# Side-chain replacements in a nanobody modelled against a MerR-type protein

The starting design was a 125-residue nanobody (VHH), modelled with its CDR2 and CDR3 loops resting against a largely helical surface of a bacterial HTH merR-type domain-containing protein. All structures and binding effects described here were inferred by computation, and none was observed experimentally.

Target sequence: MKIGEITNKTNLPASTLRYYEKKGLLKVDRDKNGRRYYKESDIEWIKFIRRLKETGMLIKDIQHYSELRYVGSITMPERLQILQLHRNYVLEQQLKWTEYLQNLDDKIEFYQQSIKNMTKHNL

Starting nanobody sequence: QVQLQESGGGLVQAGGSLRLSCAASGRTFSIAATGWFRQAPGKEREFVATIFRRSGITYYTDSVKGRFTISRDNAKNTVYLQMNSLKPDDTAVYYCAATSEFSILIYRPESYDYWGQGTQVTVSS

Structure prediction before any mutation:
Amino acid sequence: MKIGEITNKTNLPASTLRYYEKKGLLKVDRDKNGRRYYKESDIEWIKFIRRLKETGMLIKDIQHYSELRYVGSITMPERLQILQLHRNYVLEQQLKWTEYLQNLDDKIEFYQQSIKNMTKHNL
Amino acid sequence: QVQLQESGGGLVQAGGSLRLSCAASGRTFSIAATGWFRQAPGKEREFVATIFRRSGITYYTDSVKGRFTISRDNAKNTVYLQMNSLKPDDTAVYYCAATSEFSILIYRPESYDYWGQGTQVTVSS
Repeated sequence: MKIGEITNKTNLPASTLRYYEKKGLLKVDRDKNGRRYYKESDIEWIKFIRRLKETGMLIKDIQHYSELRYVGSITMPERLQILQLHRNYVLEQQLKWTEYLQNLDDKIEFYQQSIKNMTKHNL
Repeated sequence: QVQLQESGGGLVQAGGSLRLSCAASGRTFSIAATGWFRQAPGKEREFVATIFRRSGITYYTDSVKGRFTISRDNAKNTVYLQMNSLKPDDTAVYYCAATSEFSILIYRPESYDYWGQGTQVTVSS
């Protein structure tokens, strides 16, 4: 399929898909006219690359994962290990943001109480 | 930003135990993971263990599994390495390392932003 169709199916801009190719995350064939040609299997792979980026995986780590993926099924155990490590990173970030939320809630409560006290004394 | 200080190294007989400490100071809330590396003379720095600050999830290199335990005390901003059943092959300078951003390449020194000065561990036969 051409770049216009794959952008519609993945809901990603053409510039993003060209970037993925440039960084070696996605291997893209060319037709006889030199235009990019995408496989049906690239739809789910592109969506997965997006999820890895959105969850904070470094580009160099996604490159390593992609190299293993293009080797084939023999690398599945190593790819699983990579995703398990990434999961633990995502969990660490989730716990950090939970801590930040608690700190924010404490500050909000402080201001709520202070405003209540000001209203009580200013009436 | 983060400063690391190791302690607890020394000379010990084979089969003995040591406990290393890594005290962190500075912007310690930004730390995601802290670990230990070691370097024997003439060898590359090798991964030993790491622990996530908040989740407490741990990783170990195969040669230390069952003998070494990494732990943390977040109230003291300190990470420990309990080393039991020490062997002469464990002789090295042990370095504490920490990072605020975590790579899947946890076994590589390049994944860690902050380093201590190292503490010598010597295991005699």

Residues are numbered sequentially along each chain, without an antibody numbering scheme. In CDR2, Phe52, Arg54 and Ser55 gathered around the target's Glu92, while Ile57 and Tyr59 met its Asn88. In CDR3, Phe102 lay against target Tyr89, Ser103 and Ile104 formed hydrogen bonds to target Asp61, and Ile104 and Ile106 covered target Leu85. Each step made one replacement in the baseline, meaning the best design up to that point.

## 1. S100E

Ser100 in CDR3, which had no stable contact with the target, was replaced by glutamate. Predicted binding was essentially unchanged, and the starting design remained the baseline. Glu100 found no partner either. Elsewhere, the nanobody's Phe29 came to lie against target Glu99 and Tyr100, but this brought no clear benefit.

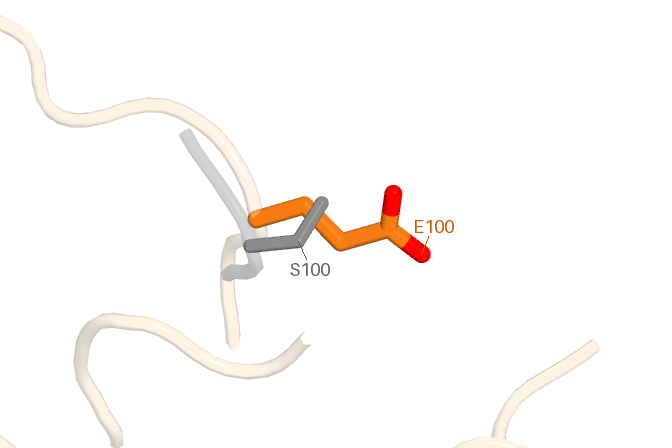
S100E, with the old side chain in gray and the new in orange; target residues, blue in the close-ups, are here too distant to be drawn. The close-ups each come from a single predicted structure, whose polar contacts are dashed; the text goes by what most predictions agree on, which may be fewer bonds.

## 2. I106T

Threonine was introduced in place of CDR3 Ile106, which rested on target Leu85. The calculation strongly disfavored this variant and yielded no reliable structure of the complex. Threonine retains the branching of isoleucine but is smaller and more polar, so it probably made a poor cover for the hydrophobic leucine.

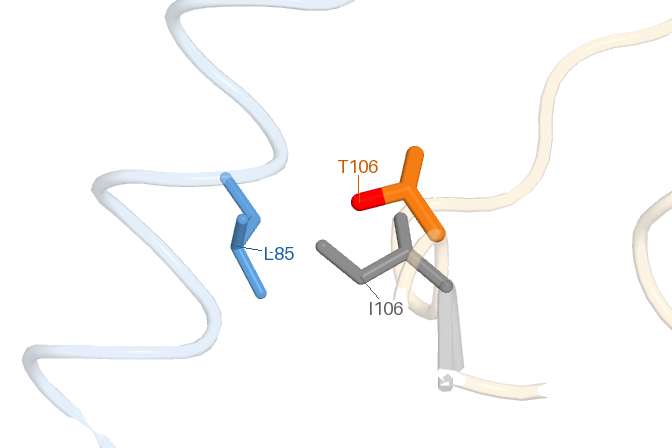
The I106T replacement beside target Leu85.

## 3. R108L

This step exchanged Arg108, a CDR3 residue without a persistent target contact, for leucine. The variant was predicted to bind about as tightly as the baseline and was not retained. Leu108 also stayed out of the interface, suggesting that neither positive charge nor hydrophobic surface mattered much here.

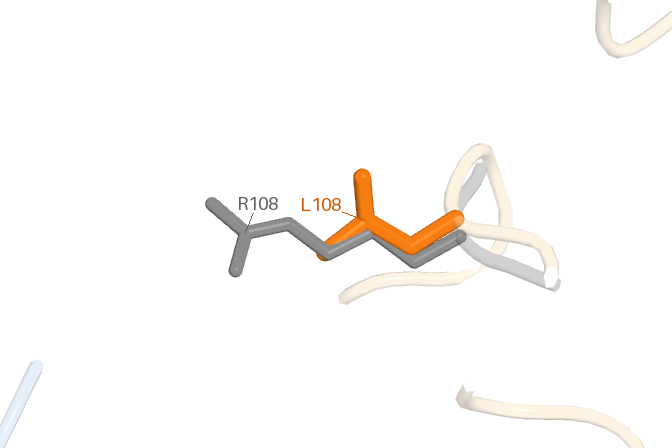
R108L, with no target residue near enough to be shown.

## 4. S103T

Ser103 in CDR3, hydrogen-bonded to target Asp61, was changed to threonine. Predicted binding was reduced, and the new contacts could not be assigned with confidence. Because the hydroxyl group was preserved, the added methyl group may have crowded the site or turned the hydroxyl away from the aspartate.

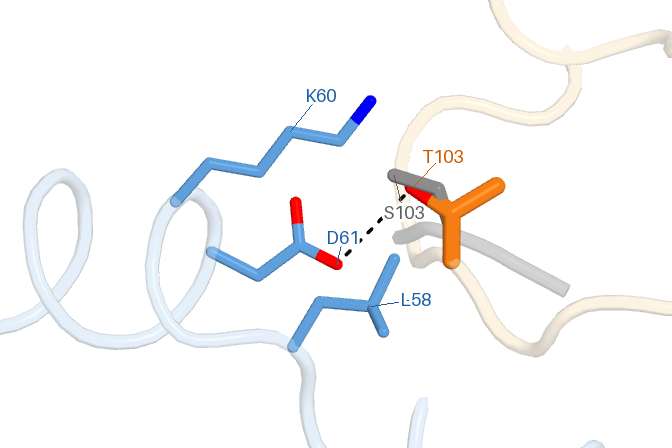
S103T near target Leu58, Lys60 and Asp61.

## 5. F52I

Isoleucine replaced CDR2 Phe52, whose ring lay across target Asn88, Tyr89 and Glu92. The resulting nanobody was predicted to bind more weakly, and its placement on the target was uncertain. Hydrophobicity alone was apparently insufficient, perhaps because a short, branched side chain could not span the helix surface as a flat ring did.

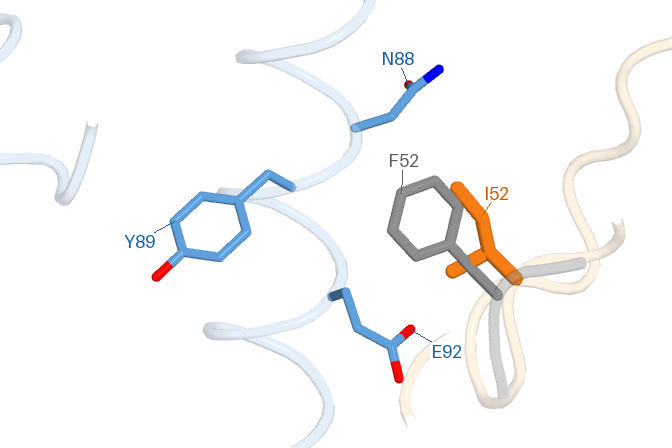
F52I opposite target Asn88, Tyr89 and Glu92.

## 6. F52W

The same phenylalanine, in contact with target Asn88, Tyr89 and Glu92, was next replaced by tryptophan. The calculation showed no clear preference, so Phe52 stayed. Trp52 touched Tyr89 and Glu92 but not Asn88, and the backbone hydrogen bond from nanobody Ile104 to target Asp61 was lost. The larger ring seemed to be accommodated, though with adjustments that may have offset any gain from its extra surface.

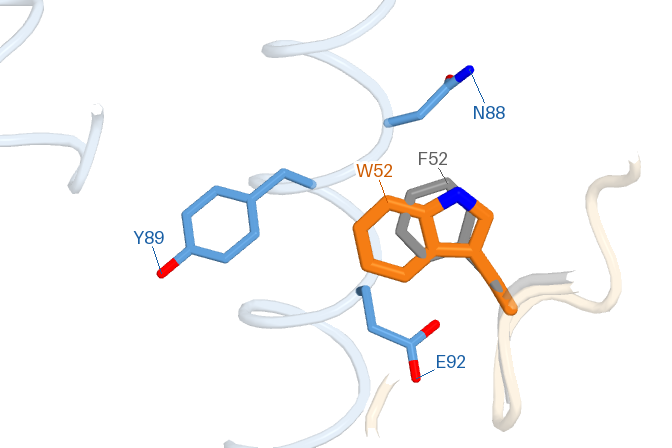
F52W alongside Asn88, Tyr89 and Glu92 of the target.

## 7. I57F

Ile57 of CDR2, which leaned on target Asn88, was changed to phenylalanine. This replacement was predicted to diminish binding. No dependable model of the complex emerged, but one plausible explanation is that a longer, rigid ring fitted poorly against the helix where the compact isoleucine had sat.

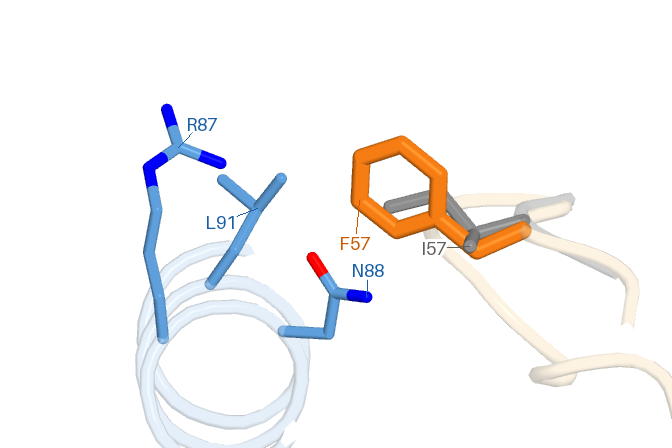
I57F with target Arg87, Asn88 and Leu91.

## 8. R54Q

Glutamine took the place of CDR2 Arg54. The arginine had run along target Glu92, Leu95 and Lys96, forming salt bridges with Glu92 and Glu99 and a hydrogen bond from its backbone to Glu92. The variant was disfavored by the calculation, and its binding geometry remained unresolved. Glutamine removes the charge and brings a polar amide closer to the backbone, so it may have lost the salt bridges without supplying nonpolar contact in return.

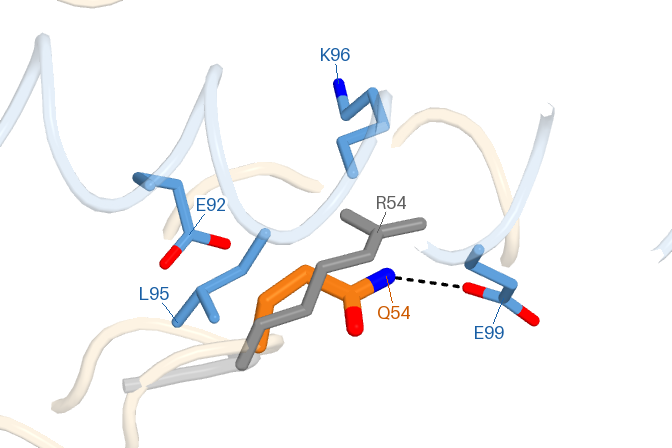
R54Q facing target Glu92, Leu95, Lys96 and Glu99.

## 9. I31T

In CDR1, Ile31 only grazed target Glu92, and this step converted it to threonine. Weaker binding was predicted, with no trustworthy arrangement of the two proteins. So marginal a contact did not explain the loss, although an indirect effect on loop shape was possible.

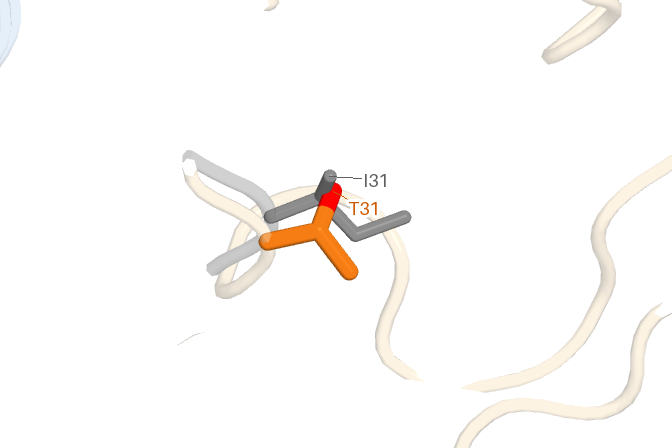
I31T, with no target residue within drawing distance.

## 10. S103W

Tryptophan was substituted for CDR3 Ser103, the hydrogen-bonding partner of target Asp61. The calculation disfavored the change and could not place the nanobody reliably. Loss of the hydroxyl and the bulk of the indole could both have contributed. Together with S103T, the result suggested little tolerance for anything larger than serine.

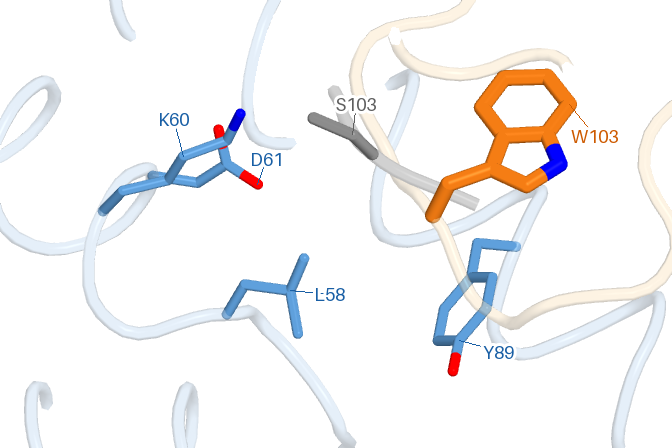
S103W among target Leu58, Lys60, Asp61 and Tyr89.

## 11. Y59R

Tyr59 in CDR2, which contacted target Leu85 and formed a hydrogen bond to target Asn88, was replaced by arginine. Predicted binding was reduced, leaving the starting design as the baseline. The arginine's contacts were uncertain. Although it can donate hydrogen bonds, its flexible, charged side chain was probably a poorer neighbour for leucine than the tyrosine ring.

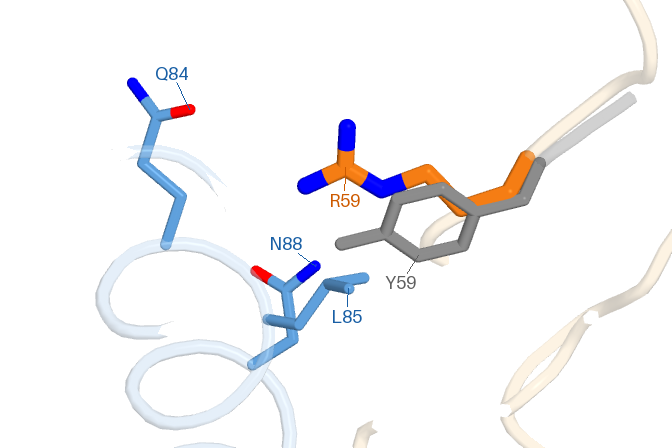
Y59R next to target Gln84, Leu85 and Asn88.

## 12. E101Q

Glu101 in CDR3 had no lasting contact with the target and was changed to its amide counterpart, glutamine. The variant was predicted to bind more tightly and became the baseline. Gln101 settled against Leu58, in a loop of the target. Removing the charge probably made it less costly to bring this side chain out of water and up to a hydrophobic residue, with almost no change in size.

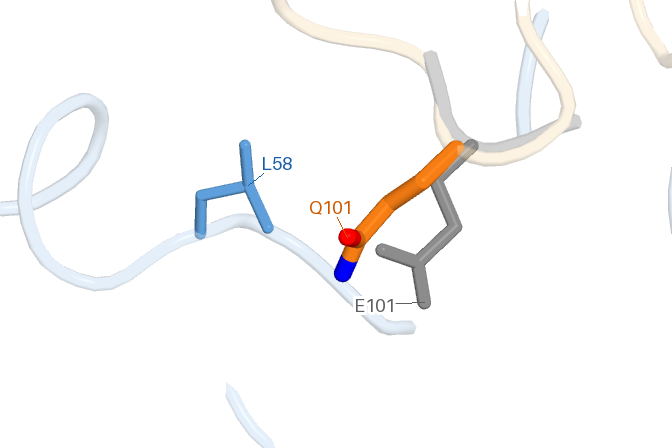
E101Q and the target's Leu58.

## 13. R54I

With E101Q in place, isoleucine replaced CDR2 Arg54, which had contacted target Glu92, Leu95 and Lys96 and formed salt bridges with Glu92 and Glu99. Predicted binding stayed about the same, and the replacement was not carried forward.

Ile54 lost both salt bridges but preserved the contacts with Glu92, Leu95 and Lys96, as well as the backbone hydrogen bond. Nanobody Ser55 gained a hydrogen bond to target Glu92 and lost contact with Leu91, while nanobody Phe102 lost a contact with target Leu85. Set beside R54Q, albeit on a different baseline, this suggested that nonpolar packing could compensate for the missing charge where a polar amide could not.

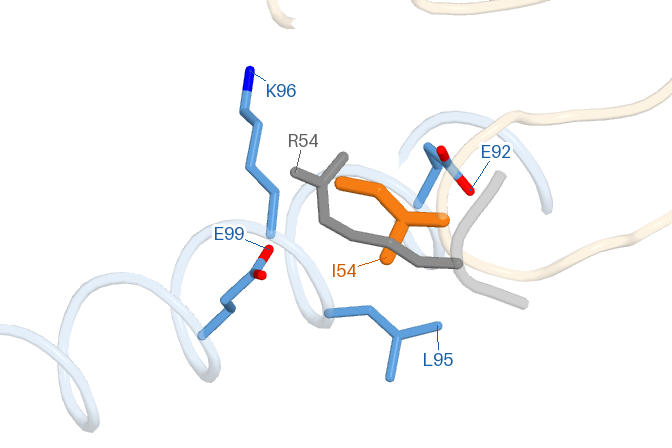
R54I against target Glu92, Leu95, Lys96 and Glu99.

## 14. S55V

Valine was introduced at CDR2 Ser55, which touched target Leu91 and was hydrogen-bonded through its backbone to target Glu92. This was predicted to boost binding, making E101Q/S55V the baseline. Val55 kept both interactions and also reached target Leu95, while nanobody Phe29 gained a contact with target Lys96. Valine's methyl groups probably suited the pair of leucines better than a hydroxyl did, and the main-chain hydrogen bond did not require serine.

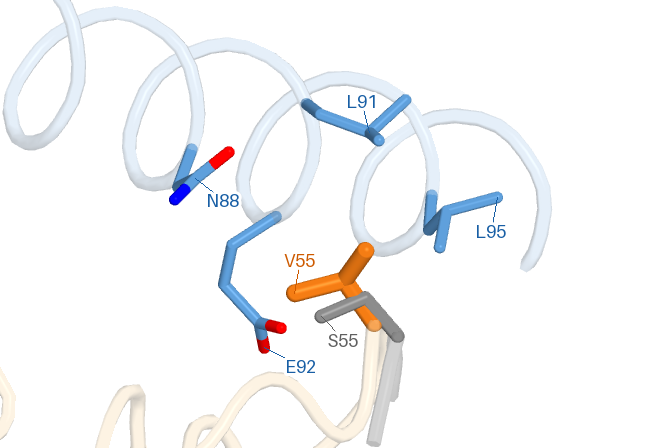
S55V near target Asn88, Leu91, Glu92 and Leu95.

## 15. F52S

Serine replaced CDR2 Phe52, the ring covering target Asn88, Tyr89 and Glu92. Predicted binding was sharply reduced, and no credible bound structure was obtained. A small polar side chain offers neither the breadth nor the hydrophobicity of the ring, and probably left a gap in the middle of the interface.

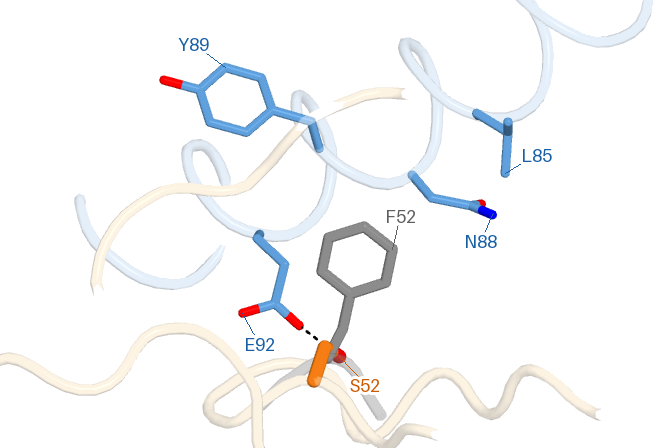
F52S with target Leu85, Asn88, Tyr89 and Glu92.

## 16. R53K

Arg53 in CDR2, which made only glancing contact with target Glu92, was exchanged for lysine. The variant was predicted to bind more weakly. Lys53 carried the same charge and brushed the same residue, so the contacts offered no explanation. The guanidinium group may have helped to organize the nanobody's own loops.

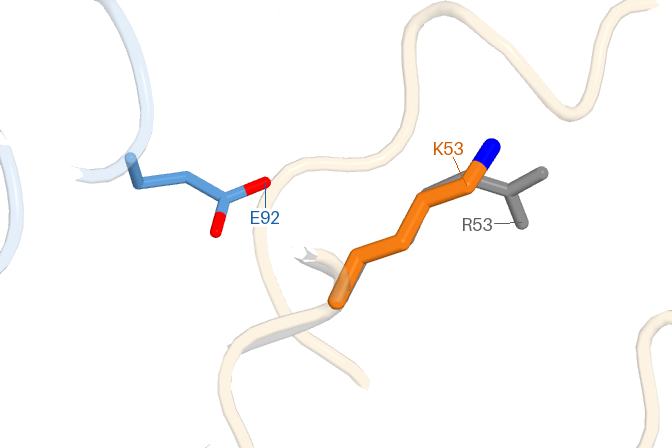
R53K beside target Glu92.

## 17. I106F

Ile106, the CDR3 residue resting on target Leu85, was replaced by phenylalanine. Predicted binding was improved, and E101Q/S55V/I106F became the baseline. Phe106 remained on Leu85, while new contacts formed between nanobody Val55 and target Glu92 and between nanobody Ile104 and target His64. The broader nonpolar surface may have covered the leucine better and adjusted how both loops sat, an interpretation consistent with the large penalty for threonine.

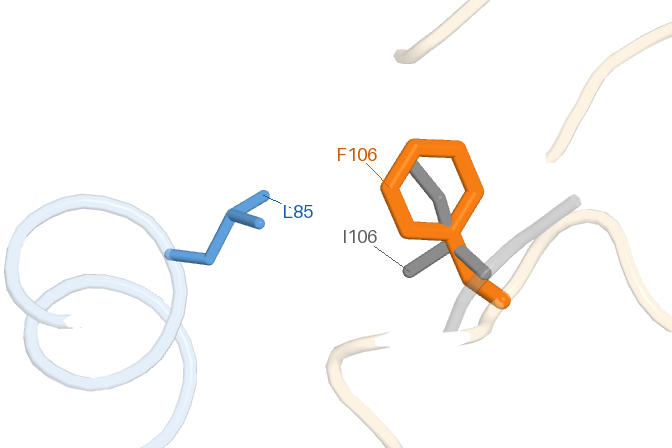
I106F next to the target's Leu85.

## 18. F52Y

Tyrosine was substituted for CDR2 Phe52, adding a hydroxyl to the ring that lay on target Asn88, Tyr89 and Glu92. The calculation disfavored the variant, and phenylalanine was retained. Tyr52 kept those contacts and added a hydrogen bond to the backbone of Tyr89, so the contacts alone did not account for the result. Removing the hydroxyl from water may have cost more than the new bond returned.

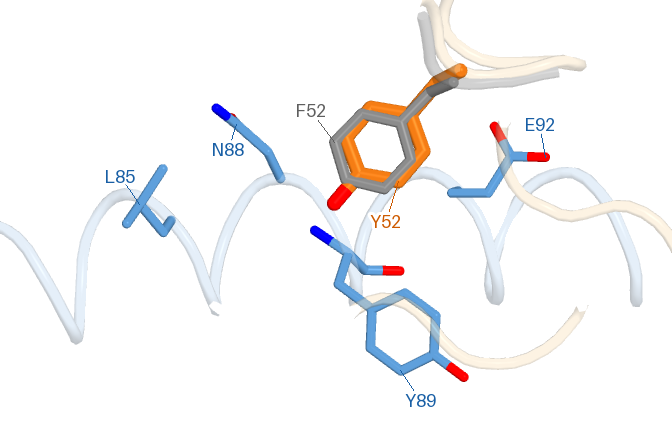
F52Y opposite target Leu85, Asn88, Tyr89 and Glu92.

## The final design and the preferences of the site

The best design carried S55V/E101Q/I106F. It was strongly favored over the starting design by the calculation, although its interface was predicted with only moderate confidence.

Final nanobody sequence: QVQLQESGGGLVQAGGSLRLSCAASGRTFSIAATGWFRQAPGKEREFVATIFRRVGITYYTDSVKGRFTISRDNAKNTVYLQMNSLKPDDTAVYYCAATSQFSILFYRPESYDYWGQGTQVTVSS

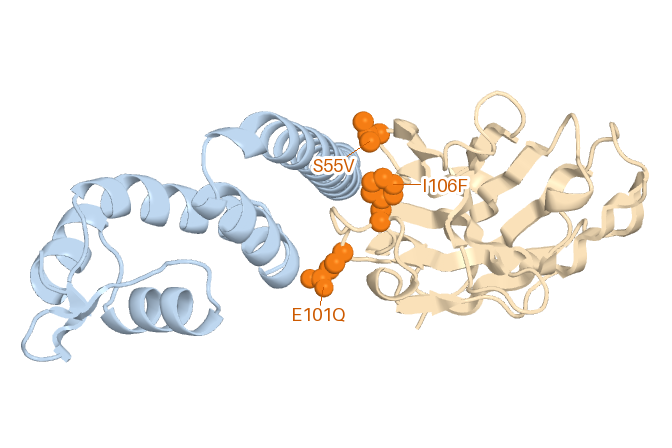
The final complex, with the target in pale blue, the nanobody in pale orange and the side chains of S55V/E101Q/I106F as orange spheres.

In the final model, CDR2 followed the target helix from Leu85 to Glu99, and Phe29 of CDR1 met target Lys96, Glu99 and Tyr100. In CDR3, Phe102 lay on target Tyr89, Ile104 bridged target Asp61, His64, Ile82 and Leu85, and Ser111 formed a hydrogen bond to target Lys60. These four nanobody residues were never varied, so their preferences remained untested.

The predictions favored uncharged or nonpolar side chains against the target's leucines: glutamine at nanobody position 101 beside Leu58, valine at 55 against Leu91 and Leu95, and phenylalanine at 106 over Leu85. They also favored an aromatic ring without a hydroxyl at 52, a small serine at 103 for target Asp61, and retention of Ile57 and Tyr59 around target Asn88. Position 54 accepted either arginine with its salt bridges or hydrophobic isoleucine, whereas glutamine was disfavored.

The changes most strongly disfavored put small polar residues at nanobody positions 52 and 106. Added bulk at 57 or 103 also reduced predicted binding, as did the replacements of Ile31 and Arg53 despite their slight contact with the target, while those at 100 and 108 brought no benefit. Overall, the predictions favored a binder that preserved its close fit around the target's Asp61, Asn88 and Glu92 while covering the neighbouring leucines more fully.